Substitutions in a minibinder against a Phytophthora exodeoxyribonuclease X-like protein

Target sequence: MSNELTFGKYKGTPIEEVYASDPGYCRWMHNQPSLNITENIKIFLHSEFLSNDNSYMMSWDKFKGKTLKQISRMDPNYIDWLRKSEFVIEKCPKLLQELN

Starting binder sequence: NLSVAQRMEELLKKIIKGGEEALREAIREVERMTKEEQEIFYQMASFMAENNPDNEDLKKLLRYLKEKMKRQ

Here is the predicted structure of the unmutated complex.
Amino acid sequence: MSNELTFGKYKGTPIEEVYASDPGYCRWMHNQPSLNITENIKIFLHSEFLSNDNSYMMSWDKFKGKTLKQISRMDPNYIDWLRKSEFVIEKCPKLLQELN
Amino acid sequence: NLSVAQRMEELLKKIIKGGEEALREAIREVERMTKEEQEIFYQMASFMAENNPDNEDLKKLLRYLKEKMKRQ
């Protein structure tokens, strides 16, 4: 069972890597009912976008518009910074709660 | 490669530690920021000033930011 794409600009790339680098492309694929992707890829996208729909979305800085789940895959050091930032801890309680 | 907000926090920590150049560096960074970024920096600086009420350089930065944002 293959987790690699068989077409497009990411042909031969595992879906986990595509999701980490280009989640918008993965969202587009998820929304295409007739797209020829393997069942493993369909399962991955469904799981990720179901979980991601419930995840906190950053409204500022480098990752504005990205969810914390997406950011944790793209730049885990940024997540670590958010958790340790005194500003986030004291002034961003909803964000802090979602980081833990 | 630090984000703008990460650099903001580092600059504010330098100002709190009393580096003479830190305030000048922060002002130079403000000149490169978008209006949205300046608003975030103002919030972060305000928080730091609340926790460091005797720091004159933080007061100067806040006055500069307030004036800069008002002109835009």

The target is an exodeoxyribonuclease X-like C-terminal domain-containing protein from Phytophthora, possibly a single domain of it. The site combines loop residues Trp60, Asp61, Lys62, Lys64 and Ser85 with helical residues Tyr78, Trp81, Glu86, Phe87, Glu90 and Lys91. The 72-residue binder meets it with its N-terminal loop and helices 1 and 3. Nothing here is measured: structures and binding effects alike are computational predictions.

Each round starts from the best design so far and is compared with it. Substitutions are always in the binder, and target residues are marked as such.

1. Ala5Lys changes a helix 1 alanine that nestles against target Trp60, Asp61 and Trp81, with a backbone hydrogen bond to that aspartate. Where this substitution is made, predicted affinity drops steeply, and alanine stays. The variant cannot be placed reliably on the target. A long, charged chain probably does not fit where a methyl group meets two tryptophans.

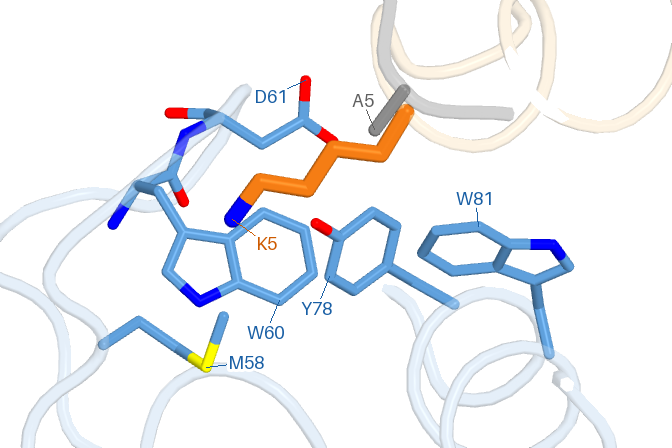
Ala5Lys laid onto the earlier pose, with the old side chain gray, the new one orange, and target residues including Trp60, Asp61 and Trp81 blue. In every panel, a dashed line is a polar contact in that particular model; the text goes by what most predictions agree on, which may be fewer bonds.

2. Gln43His alters a helix 3 residue resting on target Phe87. With histidine in place, the target is predicted to be engaged worse than by the best design so far, so glutamine stays. The binding geometry is uncertain; a rigid imidazole may adapt to the phenyl ring less well than a flexible glutamine.

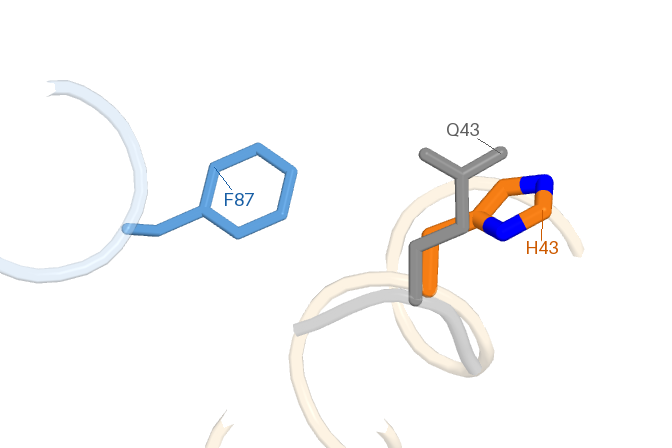
Gln43His beside target Phe87.

3. Phe47Val shrinks a helix 3 side chain lying against target Glu86, Phe87, Glu90 and Lys91. If the binder takes on this substitution, its engagement will likely be enhanced, and Val47 is carried forward. Valine keeps the same partners, while binder Met48 now touches target Glu86 and binder Asn51 hydrogen-bonds to it. The smaller side chain may let the helix settle closer, although binder Glu50 also ends up near the like charge of target Glu90.

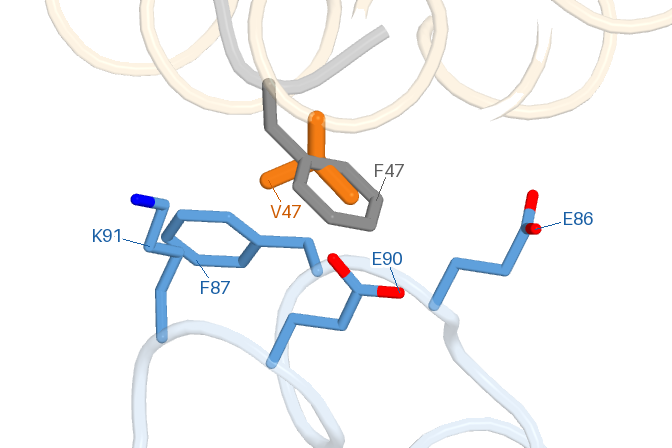
Phe47Val among target Glu86, Phe87, Glu90 and Lys91.

4. Ala5Arg+Val47Asp+Glu50Tyr+Asn51Met replaces the alanine by the target tryptophans, the valine on target Phe87, a salt bridge to target Lys91, and hydrogen bonds to target Glu86 and Glu90. Once this variant is considered, binding is expected to decrease greatly, and it is dropped. No dependable complex emerges. Crowding at position 5 and an aspartate facing glutamates are both plausible causes, but cannot be separated.

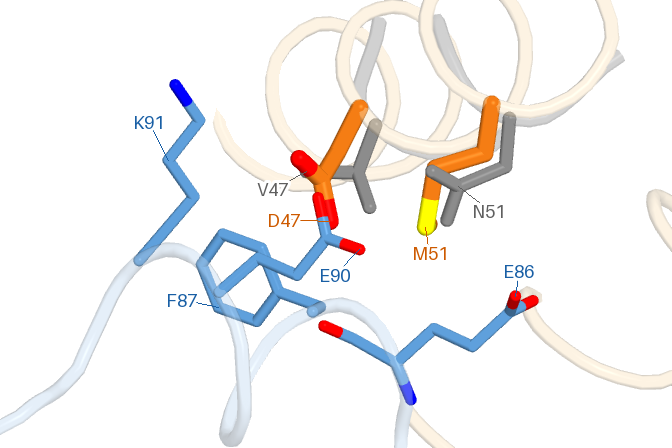
Val47Asp and Asn51Met on the earlier pose, with target Glu86, Phe87, Glu90 and Lys91.

5. Ser3Ile replaces a loop serine that hydrogen-bonds to target Asp61 and leans on target Lys62. With isoleucine, the modelled binder appears to bind far less tightly, so serine stays. Ile3 only grazes target Asp61, and binder Val4 now meets target Lys62. Binder Ala5 loses target Trp60, and binder Glu9 loses target Ser85, suggesting that the serine hydroxyl helps position helix 1.

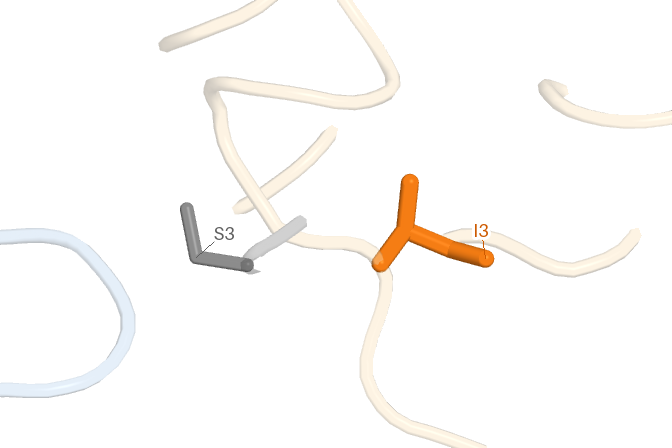
Ser3Ile with the old binder laid onto the new pose and no target residue close enough to draw.

6. Glu9Leu+Glu36Gln+Ile40Asp+Asn51Ser spans both contacting helices. Glu9 hydrogen-bonds to target Trp81 and Ser85, Glu36 pairs with target Lys64, Ile40 brushes target Trp60, and Asn51 bonds to target Glu86 and Glu90. The variant is predicted to be strongly affinity-lowering and is set aside. Its placement is unresolved; lost polar bonds and a new charge beside a tryptophan could both contribute.

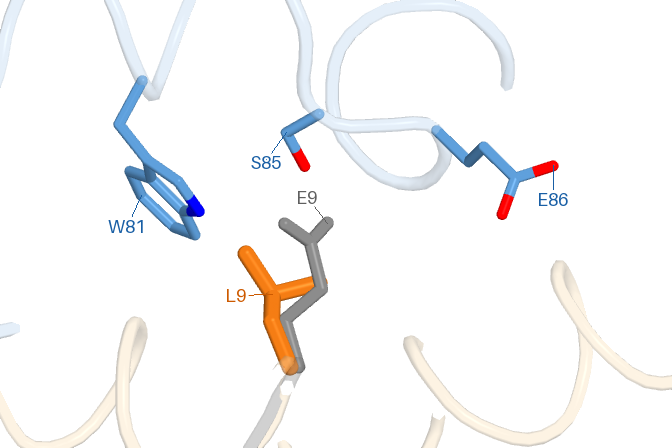
Glu9Leu on the earlier pose, with target Trp81, Ser85 and Glu86.

7. Ala5Met+Glu9Met+Met48Ile+Glu50Arg changes two neighbours of target Trp81, the methionine on target Glu86, and the partner of target Lys91. Where these substitutions are made, computed affinity falls sharply, and none is kept. There is no trustworthy structure to inspect, but methionine may crowd position 5, and arginine would put a positive charge opposite the lysine.

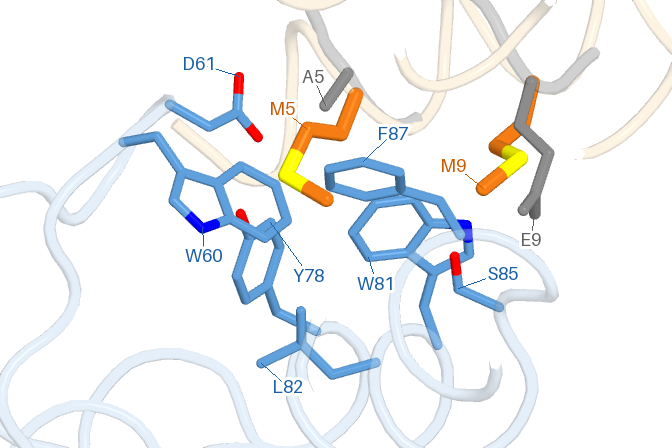
Glu9Met and Ala5Met on the earlier pose, with target residues including Trp60, Trp81 and Ser85.

8. Val4Pro alters a residue at the start of helix 1 that only skims target Asp61. With proline in place, the target is predicted to be engaged better than by the best design so far, and Pro4 is adopted. Its contact is equally faint, and binder Glu9 loses target Ser85, so the contacts do not explain the gain. Proline often suits a helix's first turn and may steady this one.

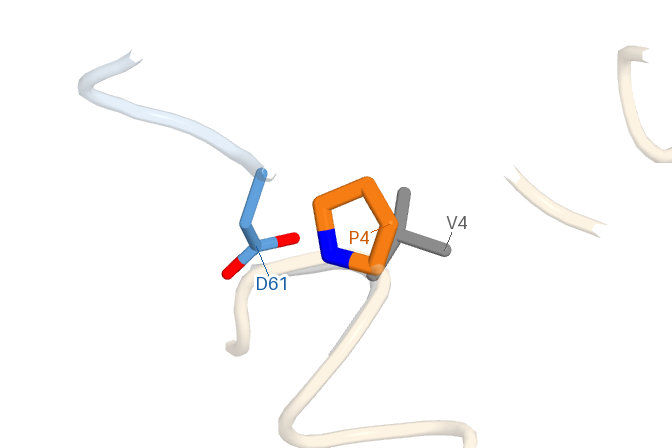
Val4Pro near target Asp61.

9. Met48Phe puts a ring in place of the helix 3 methionine lying on target Glu86. For this variant, binding is expected to stay about level, and the best design so far keeps methionine. Phenylalanine touches the same glutamate, and binder Glu9 regains its hydrogen bond to target Ser85. Either nonpolar side chain seems adequate here.

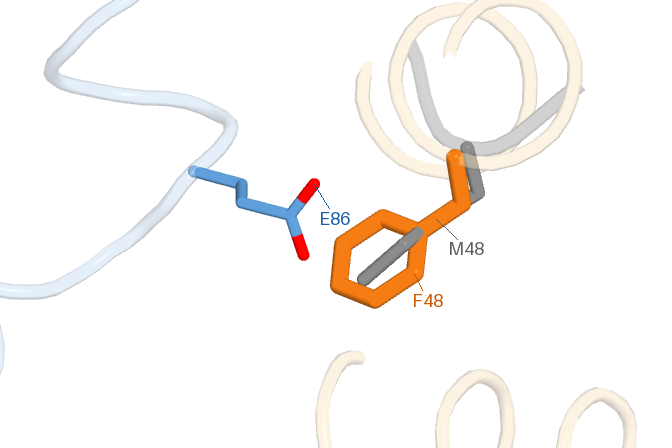
Met48Phe beside target Glu86.

10. Pro4Val+Ala5Val+Glu36Lys+Ile40Val changes the two residues by target Asp61, the salt bridge to target Lys64, and the isoleucine on target Trp60. With these substitutions, the modelled binder appears to bind much less tightly, and they are discarded. No clear binding mode is found. Undoing round 8 probably costs something, while charge reversal at 36 and branching at 5 may add to the loss.

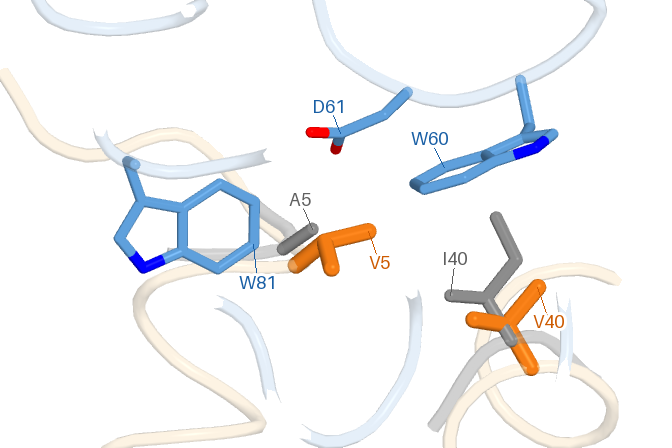
Ala5Val and Ile40Val with target Trp60, Asp61 and Trp81.

11. Glu21Ala changes a helix 2 residue with no lasting target contact. The variant is predicted to be roughly affinity-preserving and is not carried forward. Alanine likewise has no regular partner, which probably explains the indifference, although binder Ser3 picks up a contact with target Tyr78.

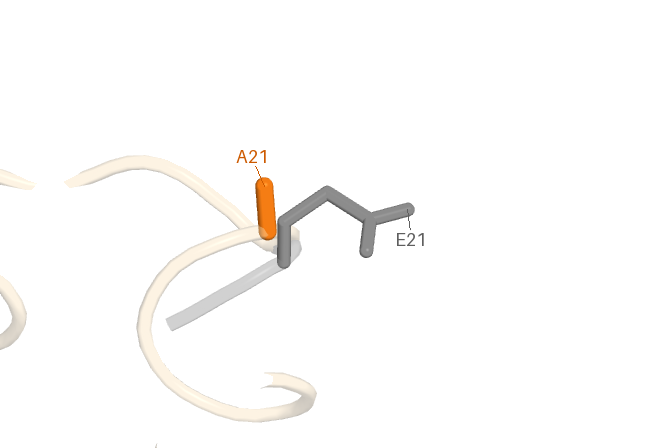
Glu21Ala, with no target residue near enough to draw.

12. Pro4Leu+Ala5Phe+Glu36Lys+Asn51Ser alters the helix 1 tip by target Asp61, the partner of target Lys64, and the asparagine bonded to target Glu86. The variant is computed to be strongly affinity-lowering and is dropped. Its contacts cannot be assigned with confidence. A phenyl ring at 5 and a lysine facing a lysine are the likeliest liabilities, though neither is isolated.

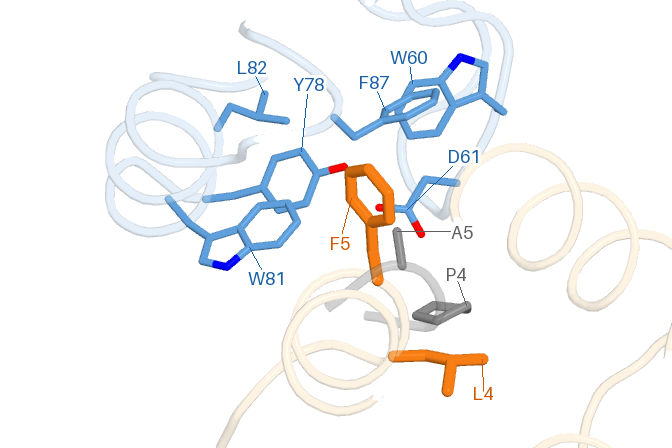
Ala5Phe and Pro4Leu with target residues including Trp60, Asp61, Tyr78 and Trp81.

13. Ser3Trp replaces the serine that bonds to target Asp61 and touches target Lys62. Where this substitution is made, predicted affinity plunges, and serine remains. The variant has no well-defined position on the target. Like isoleucine, tryptophan adds bulk and removes the hydroxyl, and either change could be responsible.

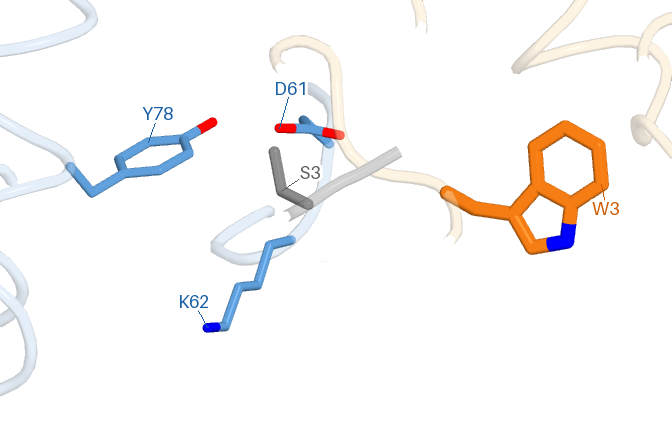
Ser3Trp on the earlier pose, with target Asp61, Lys62 and Tyr78.

14. Pro4Gln+Ala5Glu+Met44Ile+Met48Lys changes the pair by target Asp61 and the methionines on target Phe87 and Glu86. With these in place, the target is predicted to be engaged far worse, and the set is rejected. The modelled complex is unreliable. Glutamate at 5 would bring bulk and like charge to target Asp61, which could mask the other substitutions' effects.

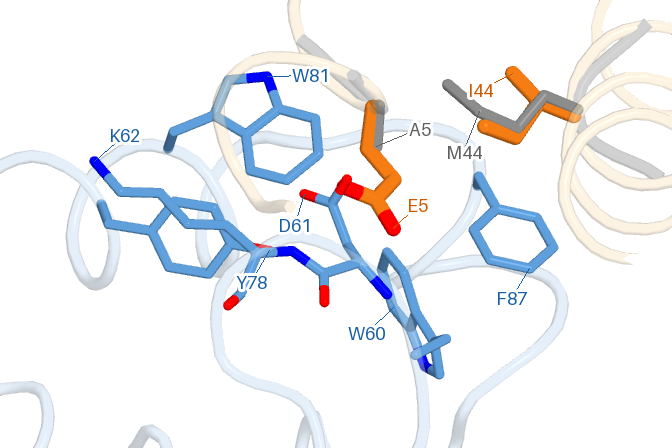
Ala5Glu and Met44Ile on the earlier pose, with target residues including Trp60, Asp61, Trp81 and Phe87.

15. Ala5Gln puts a neutral polar chain where alanine meets target Trp60, Asp61 and Trp81. If the binder takes it on, engagement is predicted to be severely impaired, so alanine stays. No convincing arrangement results. Because glutamine is uncharged, size is the simplest explanation that also covers lysine.

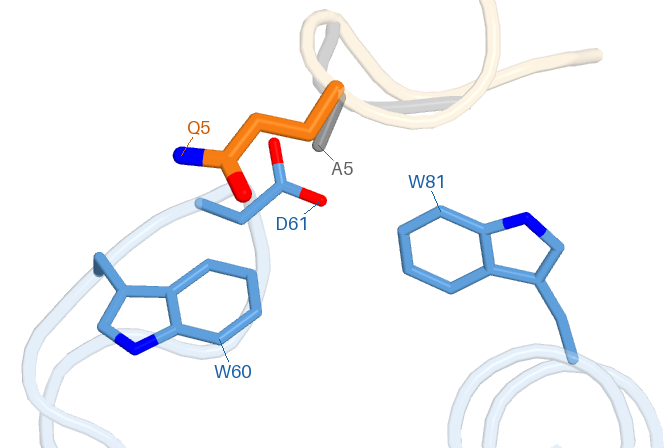
Ala5Gln with target Trp60, Asp61 and Trp81.

16. Lys13Gln+Ile40Leu+Met44Ile+Met48Phe changes a helix 1 lysine with no regular target partner and the helix 3 residues on target Trp60, Phe87 and Glu86, respectively. Once this variant is considered, binding is expected to increase, and all four are kept. The helix 3 replacements retain those partners, and Gln13 grazes target Glu86. Binder Glu9 trades its hydrogen bond to target Trp81 for one to target Ser85, and binder Ser3 reaches target Tyr78. Target Glu90 loses both its bond to binder Asn51 and its closeness to binder Glu50. Better nonpolar fit and less repulsion may help, but no single substitution earns the credit; Met48Phe alone is about neutral in round 9.

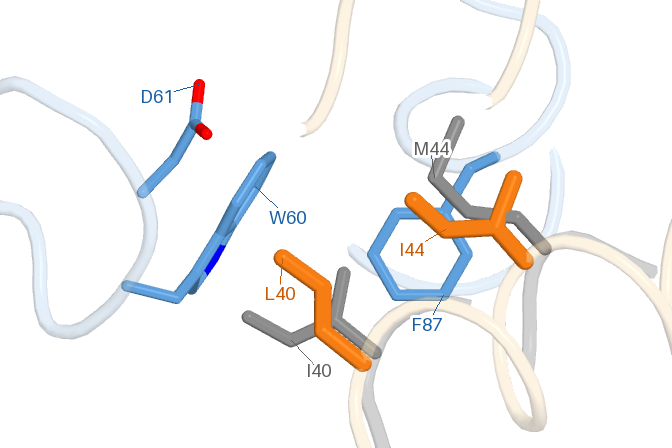
Ile40Leu and Met44Ile with target Trp60, Asp61 and Phe87.

17. Gln6Phe+Glu9Asp+Leu40Val+Ile44Lys alters residues facing the target's aromatic rings. Gln6 lies on target Tyr78 and Trp81, Glu9 bonds to target Ser85 and the Phe87 backbone, and Leu40 and Ile44 cover target Trp60 and Phe87. With these substitutions, the modelled binder appears to bind far less tightly, and none is adopted. Its orientation is uncertain. Lysine may be poorly suited to the phenyl ring, and the shorter chains at 9 and 40 may miss their partners.

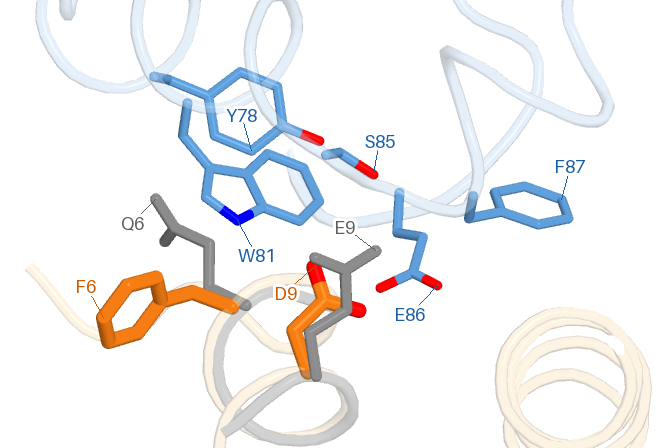
Glu9Asp and Gln6Phe on the earlier pose, with target residues including Tyr78, Trp81, Ser85 and Phe87.

The overall best design comes from round 16 and carries Val4Pro+Lys13Gln+Ile40Leu+Met44Ile+Phe47Val+Met48Phe. It is predicted to bind far better than the start, with a confidently modelled interface.

Final binder sequence: NLSPAQRMEELLQKIIKGGEEALREAIREVERMTKEEQELFYQIASVFAENNPDNEDLKKLLRYLKEKMKRQ

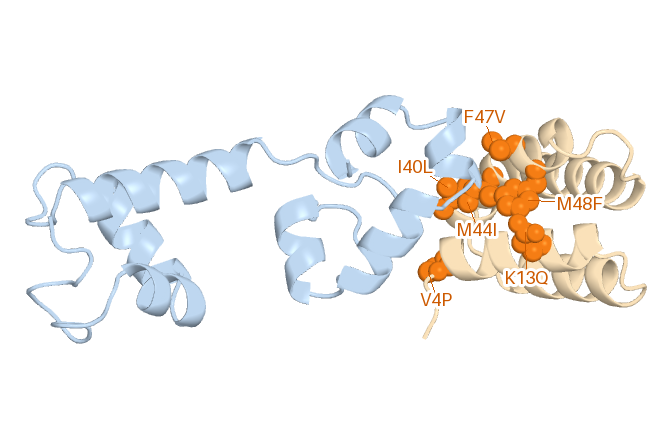
The whole final complex, with the target pale blue, the binder pale orange, and side chains that differ from the start as orange spheres.

Around target Trp60, Asp61 and Trp81, the predictions favor a compact binder N-terminus: a small hydrogen-bonding serine at 3, proline starting the helix at 4, and alanine at 5. Along helix 3 they favor nonpolar side chains over target Trp60 and Phe87, with valine preferred to phenylalanine at 47, and Leu40 and Ile44 supported as part of a group. Glutamine is preferred to histidine at 43, while 48 accepts methionine or phenylalanine.

The favored design also keeps binder Gln6 on target Tyr78 and Trp81, hydrogen bonds from binder Glu9 and Asn51 to target Ser85 and Glu86, and salt bridges from binder Glu36 and Glu50 to target Lys64 and Lys91. These positions are changed only in combination, so their individual worth is uncertain. The predictions argue most clearly against larger side chains at 3 and 5 and, more tentatively, against charges at 40, 44 or 47 and reversal of either salt bridge.